# Mutations in a minibinder against bacterial pyrimidine/purine nucleoside phosphorylase

Target sequence: MAFPEKLTSVAIKVAANVYFDGAVVSRSVELPDGAKKTLGFMQRGQYEFNTRQAELMDIVSGSVEVMIPGADGPIRAVGGESFHVPADVEFAITVNEPTDYVCSFLPD

Starting binder sequence: SEEKAMKKVIKKLKKLLKKVKDKEDRKFVKKMIKDLEKKGDFDEFRSVAISYLEEIKKLRDTPERIWIYVNIKAALRSAGVLDSPSFKYQQ

Predicted complex (target, then binder):
């Protein structure tokens, strides 16, 4: 199921999350049911991130290749696709073109 | 213990090796395992492990090599061979 075109009635953190000198930017949002997400954008490039919680990454548009420790190899994802990142890992992501995403933080 | 940490790293690298496909990439991981198995001293083990991590970091020119890099880094951190990351990232 693709991510919906819009989110309504959300609380939005005014300060942006800025990484890699602006190449990756996201905004934290909270949905009415208390779910927390970030809506982000990544320029073409190679990045490393770490996780505290498990995450669901929904790619809205663009193209990425993700390298997660313990997986069976690199994972490719384009618009309309998603992938899961375990908690407490450092992972790498290659962004092949400007990429728009939603990150959902999964409870543990 | 330091001996338990070194064994943990070797086990994780052998598990990684089973999944690596490219012949040259397999050679890299095999050589790392072989050289680490020779070290009984934790400081020498760590020094060799870090040198291999830095080498694959420079060779991150394919998805498989980047994937090997993140797996080696994770193995070293989980065993206490490598310090925790100095910065936070959330996407």
């Amino acid at each position: 199921m693709a991510f919906p075109e819009k989110l309504t009635s959300v609380a939005i953190k005014v300060a942006a999350n800025v990484y890699f000198d602006g190449a990756v930017v996201s905004r934290s949002v909270e949905l009415p049911d208390g779910a927390k997400k970030t809506l982000g954008f990544m320029q073409r490039g190679q990045y490393e991130f770490n996780t505290r919680q498990a995450e669901l990454m929904d790619i809205v548009s663009g193209s990425v290749e993700v390298m997660i420790p313990g997986a069976d190899g690199p994972i490719r994802a384009v618009g309309g696709e998603s992938f899961h990142v375990p908690a407490d890992v450092e992972f790498a992501i290659t962004v092949n073109e400007p990429t728009d995403y939603v990150c959902s933080f999964l409870p543990d | 213990s330091e001996e338990k940490a070194m064994k943990k790293v070797i086990k994780k690298l052998k598990k990684l090796l089973k999944k690596v496909k490219d012949k040259e990439d397999r050679k890299f991981v095999k050589k790392m395992i072989k050289d680490l198995e020779k070290k009984g001293d934790f400081d020498e083990f760590r020094s060799v492990a870090i040198s291999y991590l830095e080498e694959i970091k420079k060779l991150r020119d394919t998805p498989e090599r980047i994937w090997i890099y993140v797996n080696i880094k994770a193995a070293l951190r989980s065993a206490g061979v490598l310090d925790s990351p100095s910065f936070k990232y959330q996407q």

The target was a bacterial pyrimidine/purine nucleoside phosphorylase. Helix 4 of the 91-residue binder lay against a target strand and loop spanning Glu65 to Pro74, and against target Glu48 and Glu90. The binder's C-terminal tail reached target strands at Ser26, Thr38 and Asn50. All structures and effects on binding were computed, not measured.

Each round mutated the current lead, initially the starting design.

## Round 1: E64Q and P85M

Binder Glu64, in helix 4, grazed target Pro74, while Pro85, in the tail, rested on target Glu90. Mutating both left predicted binding about the same, and neither mutation was kept. Gln64 settled against Pro74 and Met85 still met Glu90, suggesting that the pair largely reproduced existing contacts.

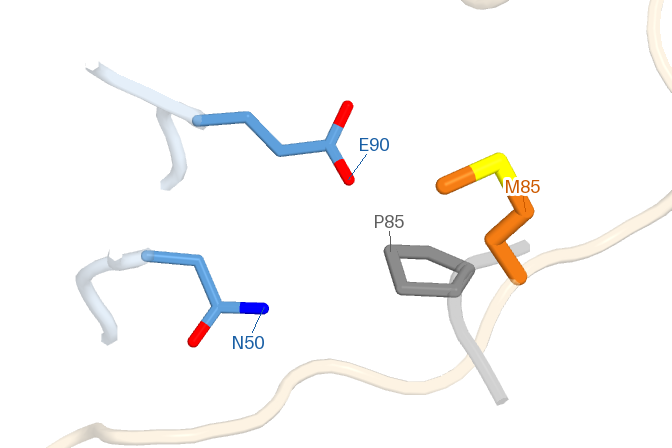
P85M near target Asn50 and Glu90, with the old side chain in gray, the new in orange and target residues in blue. Dashes in these pictures mark polar contacts in a single prediction; the text goes by what most predictions agree on, which may be fewer bonds.

## Round 2: K88G

Lys88, in the binder's tail, made only glancing contact with target Asn50. Glycine brought a large predicted loss and was discarded. The binder could no longer be placed reliably. So slight a contact hardly explains this, but glycine may have made the tail too flexible.

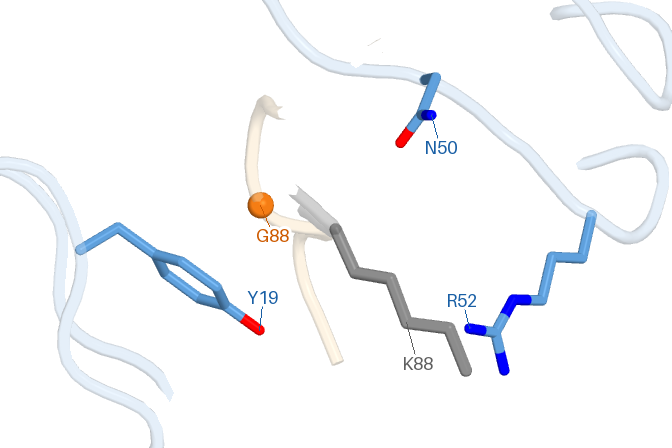
K88G with target Tyr19, Asn50 and Arg52.

## Round 3: R60H and I66T

Binder Arg60, in a loop, formed a salt bridge with target Glu48, and Ile66, in helix 4, leaned on target Met67. The calculation neither favored nor disfavored the double mutation, so the current lead stood. His60 found no stable partner, whereas Thr66 still touched Met67. The salt bridge appeared dispensable, at least in this combination.

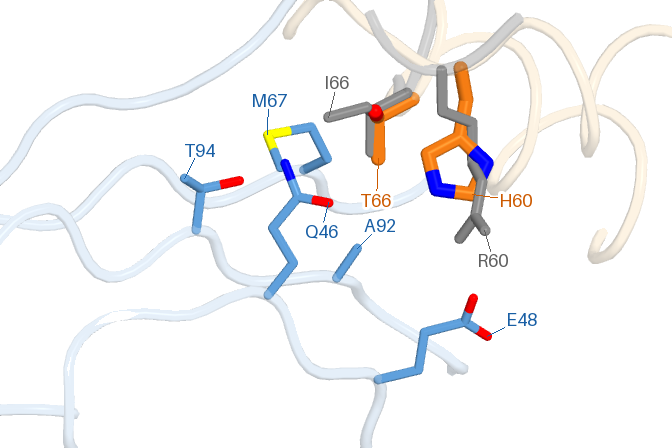
R60H and I66T with target Gln46, Glu48 and Met67.

## Round 4: I66A

Binder Ile66, against target Met67, was shortened to alanine. Predicted binding was essentially unchanged, and isoleucine was retained. Ala66 still reached Met67, so bulk seemed unnecessary here. Elsewhere, binder Trp67 gained contact with target Asp72, and binder Tyr89 with target Tyr19 and Phe20.

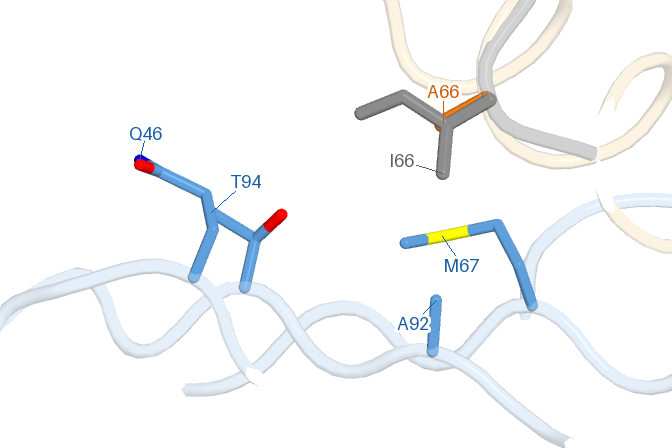
I66A with target Gln46, Met67, Ala92 and Thr94.

## Round 5: F87Y

Phe87, in the binder's tail, lightly brushed target Asn50. The tyrosine variant was predicted to bind about as tightly and was not adopted. Tyr87 lay against target Asn50 and Arg52, and binder Tyr89 paired its backbone with that of Asn50, without evident benefit.

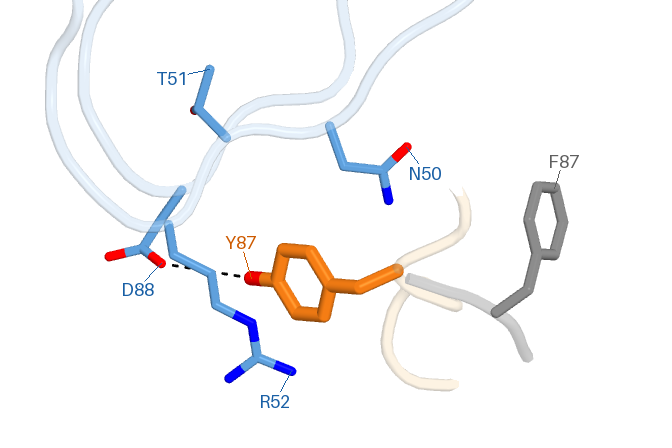
F87Y near target Asn50 and Arg52, with the old binder overlaid on the new pose.

## Round 6: K19R

From helix 1, binder Lys19 hydrogen-bonded to the backbone of target Gly70 and formed a salt bridge with target Asp72. Arginine gave no clear predicted gain or loss, so lysine stayed. Arg19 kept the salt bridge and traded the hydrogen bond for packing against Asp72, apparently an even exchange.

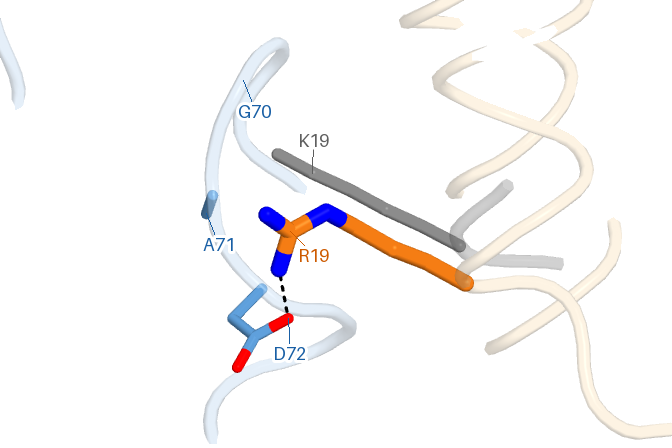
K19R with target Gly70, Ala71 and Asp72.

## Round 7: A74V

Binder Ala74, in helix 4, sat against target Pro69. Valine was strongly disfavored by the calculation and was dropped. No dependable model of the complex emerged. Its branched, wholly nonpolar side chain may have crowded the site without offering a compensating interaction.

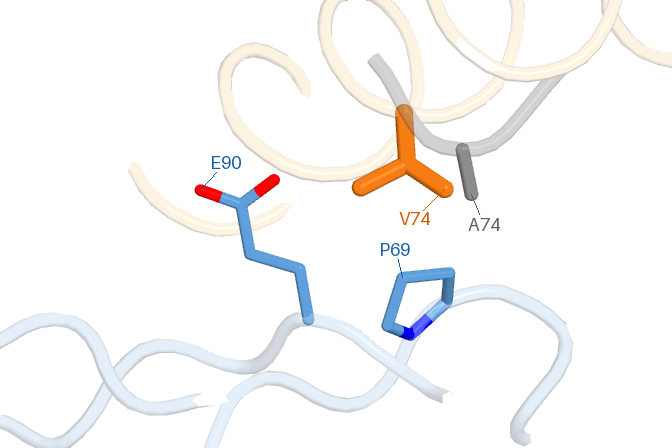
A74V with target Pro69 and Glu90.

## Round 8: K88R

Binder Lys88, in marginal contact with target Asn50, became arginine. Predicted binding held roughly level, and the current lead was unchanged. Arg88 approached the likewise positive target Arg52, while binder Tyr89 met target Tyr19 and Phe20, and binder Gln90 met target Phe105. Repulsion may have offset the added packing.

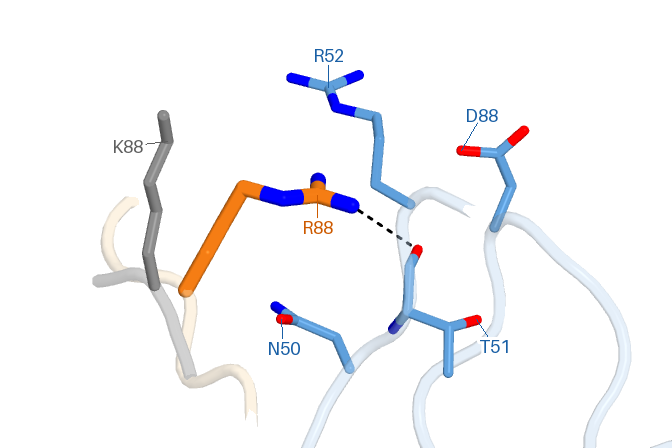
K88R with target Asn50, Thr51, Arg52 and Asp88.

## Round 9: Q91M

Gln91, the binder's C-terminal residue, hydrogen-bonded through its backbone to target Ser26 and Thr38. With methionine, predicted binding was stronger, and this variant became the current lead.

Met91 kept those bonds, added a backbone bond to target Tyr101, and nestled among target Met42, Phe49, Met57, Phe91 and Tyr101. Binder Tyr89 also gained packing with target Tyr19 and Phe20 and backbone pairing with target Asn50. A flexible, nonpolar side chain probably suited this pocket of methionines and aromatic rings better than an amide, which is costly to remove from water.

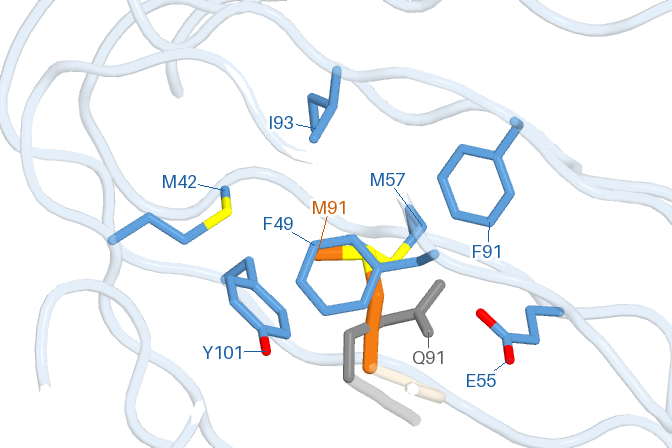
Q91M with target Met42, Phe49, Met57, Phe91 and Tyr101.

## Round 10: K73L

Binder Lys73, in helix 4, formed salt bridges with target Glu48 and Glu90 and lay along the latter. Leucine made little difference to predicted binding and was not carried forward. Leu73 kept only the packing. Binder Val70 reached target Phe91, and the tail's backbone hydrogen bonds rearranged, which may have balanced the lost charge pairing.

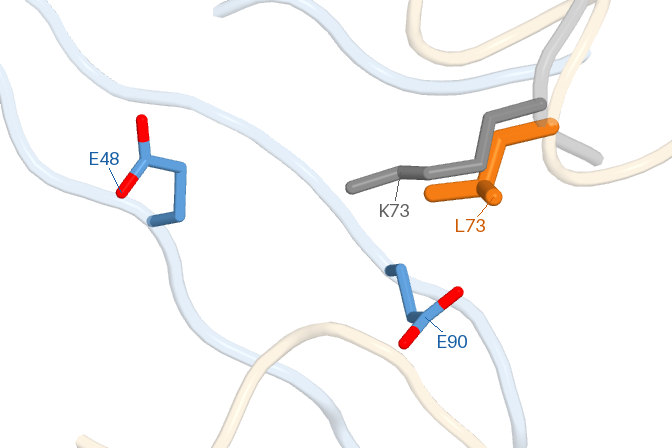
K73L with target Glu48 and Glu90.

## Round 11: A74T and R77M

In helix 4, binder Ala74 touched target Pro69, and binder Arg77 formed a salt bridge with target Glu90. By the model, the double mutant was far less likely to bind, and it was set aside. Its position on the target was uncertain. Losing the salt bridge was a plausible cause, but this round could not separate the mutations.

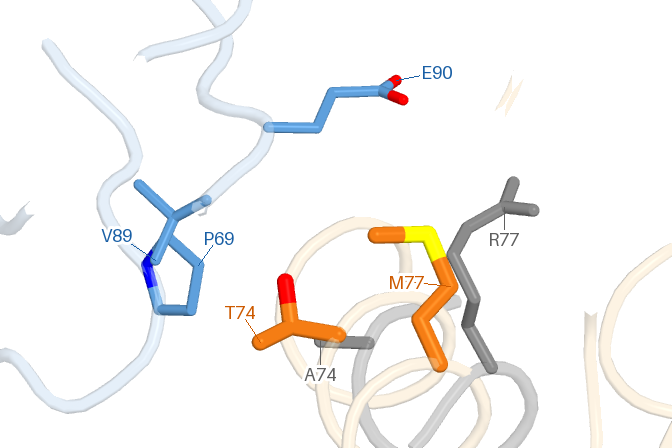
A74T and R77M with target Pro69, Val89 and Glu90.

## Round 12: K88R

Binder Lys88, still skimming target Asn50, was again changed to arginine, now alongside Met91. The calculation showed no real preference, and lysine remained. Arg88 scarcely reached Asn50, consistent with a peripheral side chain, although binder Gln90 again picked up target Phe105.

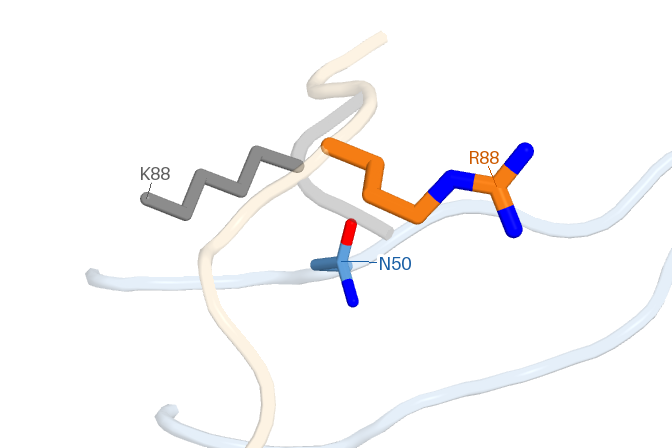
K88R with target Asn50.

## Round 13: K73L and M91Q

Binder Lys73 paired with target Glu48 and Glu90, and binder Met91 filled the target's nonpolar pocket. Replacing both made predicted binding much weaker, and the current lead was retained. Leu73 rested on Glu90. Gln91 still touched target Phe49, Met57 and Phe91, but lost Met42, Tyr101 and its backbone hydrogen bonds. Because K73L alone had been neutral, the loss pointed to the return of a polar residue at position 91.

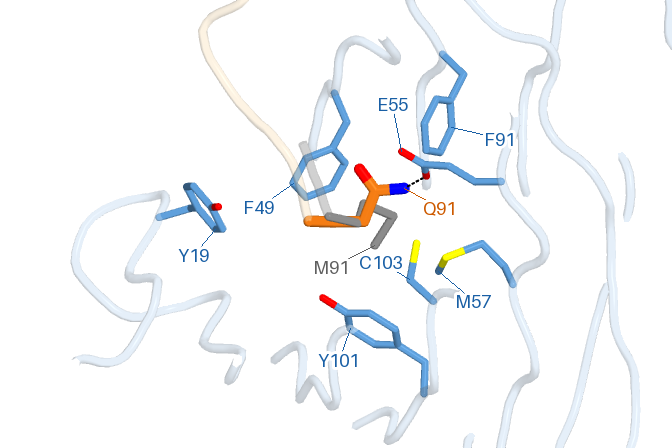
M91Q with target Phe49, Met57, Phe91 and Tyr101.

## Round 14: V70A

Binder Val70, in helix 4, pressed against target Met67 and Pro69. The alanine variant was predicted to bind far more weakly and was rejected. No trustworthy bound arrangement was found. Trimming the side chain probably left a gap in the nonpolar packing between helix and target.

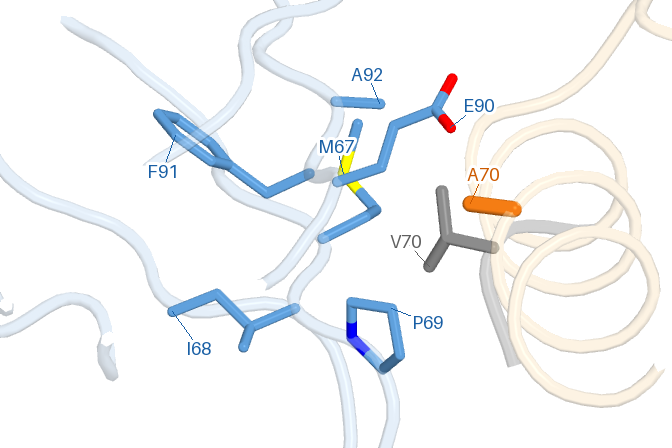
V70A with target Met67, Pro69, Glu90 and Phe91.

## Round 15: K73L and A74T

Binder Lys73 bridged target Glu48 and Glu90, and its neighbor Ala74 lay on target Pro69. Together, the mutations were favored by the calculation, and both entered the current lead.

Leu73 packed against Glu90. Thr74 touched target Pro69 and Val89 and hydrogen-bonded to both the backbone and side chain of Glu90, while binder Val70 gained target Glu90 and Phe91. Since K73L alone was neutral, threonine appeared to supply the gain, at least beside Leu73. It resembles valine in shape, so its hydroxyl may explain the contrast with round 7. The loss in round 11 may then have reflected R77M or the absence of Leu73.

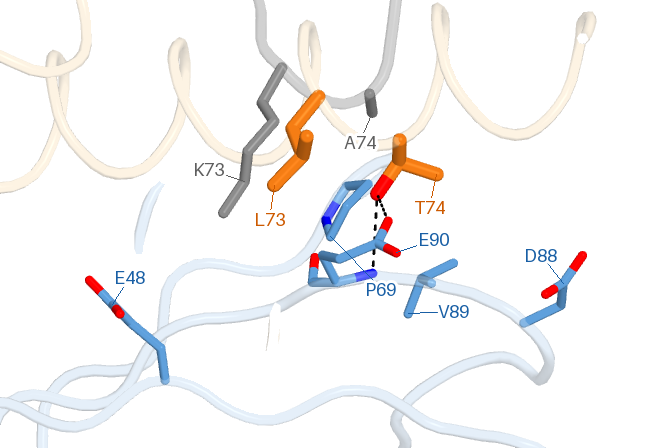
K73L and A74T with target Glu48, Pro69, Val89 and Glu90.

## Round 16: N71V and F87M

Binder Asn71, in helix 4, touched target Pro69 and hydrogen-bonded to the backbone of target Gly70. Binder Phe87 by now lay against target Glu48, Phe49 and Glu90, its backbone bonded to target Asn50. A large predicted loss followed their replacement, and neither mutation was kept. The complex could not be modelled with confidence. Removal of the amide, the aromatic ring or both could have been responsible.

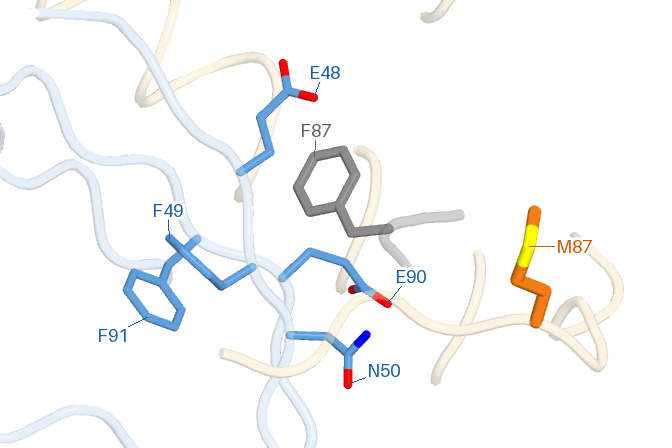
F87M near target Glu48, Phe49 and Glu90, with the variant overlaid on the earlier design's pose.

## Round 17: I66K

Binder Ile66, still resting on target Met67, was changed to lysine. The model made binding much less likely, and the variant was discarded. Lys66 left Met67 and only grazed target Gln46 and Thr94. Target Glu90 lost its packing with binder Val70 and its side-chain hydrogen bond with binder Thr74. As alanine and threonine had been tolerated, lysine's charge or length probably unsettled the helix.

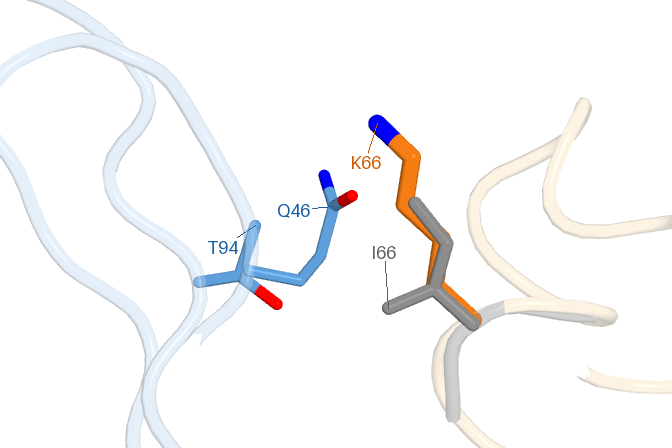
I66K near target Gln46 and Thr94, with the old binder overlaid on the new pose.

## Round 18: Q90R

Gln90, in the binder's tail, lay against target Asn50 and Arg52, hydrogen-bonding to Asn50 and, through its backbone, to target Tyr19. The arginine variant was predicted to bind more tightly and became the current lead. Arg90 kept these interactions but brought a like charge near Arg52, and binder Met91 lost its backbone bond to target Tyr101. The contacts did not explain the gain.

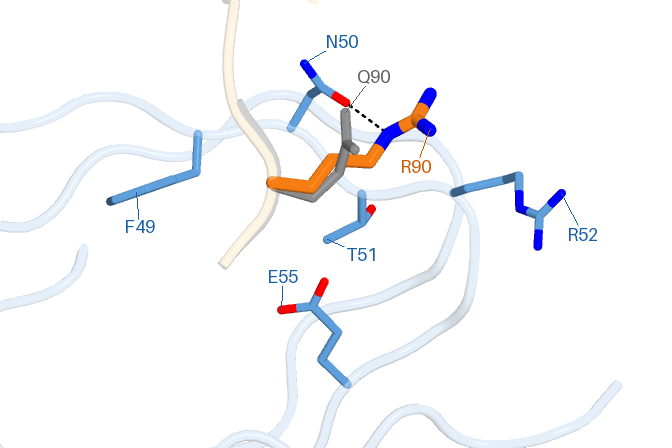
Q90R with target Phe49, Asn50, Arg52 and Glu55.

## The design carrying K73L, A74T, Q90R and Q91M

The round 18 design was the best overall. Its predicted binding was far stronger than that of the starting design, and its interface was modelled with confidence.

Final binder sequence: SEEKAMKKVIKKLKKLLKKVKDKEDRKFVKKMIKDLEKKGDFDEFRSVAISYLEEIKKLRDTPERIWIYVNILTALRSAGVLDSPSFKYRM

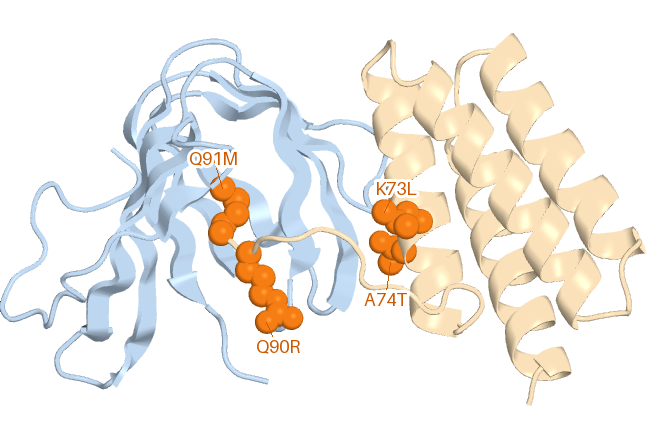
The final complex, with the target in pale blue, the binder in pale orange and side chains that differ from the start as orange spheres.

## What this target wants from a binder

The predictions favored a binder held by both helix 4 and its tail. In the tail, they preferred nonpolar methionine to glutamine at position 91, in the pocket of target Met42, Phe49, Met57, Phe91 and Tyr101. Arginine was favored at binder position 90, for unclear reasons.

On helix 4, they favored valine's nonpolar bulk at position 70, over target Met67 and Pro69, and a small hydrogen-bonding threonine at 74, alongside Leu73 and facing target Glu90. Binder Asn71, Arg77 and Phe87 seemed worth preserving, although each was lost only in a disfavored double mutant, apart from the tolerated F87Y. Substitutions tried at binder positions 19, 60, 64 and 85 mattered little.

The calculations disfavored glycine at binder position 88, alanine at 70, valine at 74 and lysine at 66. Extra contacts at the periphery often brought no predicted benefit. The gains that could be explained matched a side chain to its surroundings, with a nonpolar group in the pocket and a hydroxyl beside hydrogen-bond partners.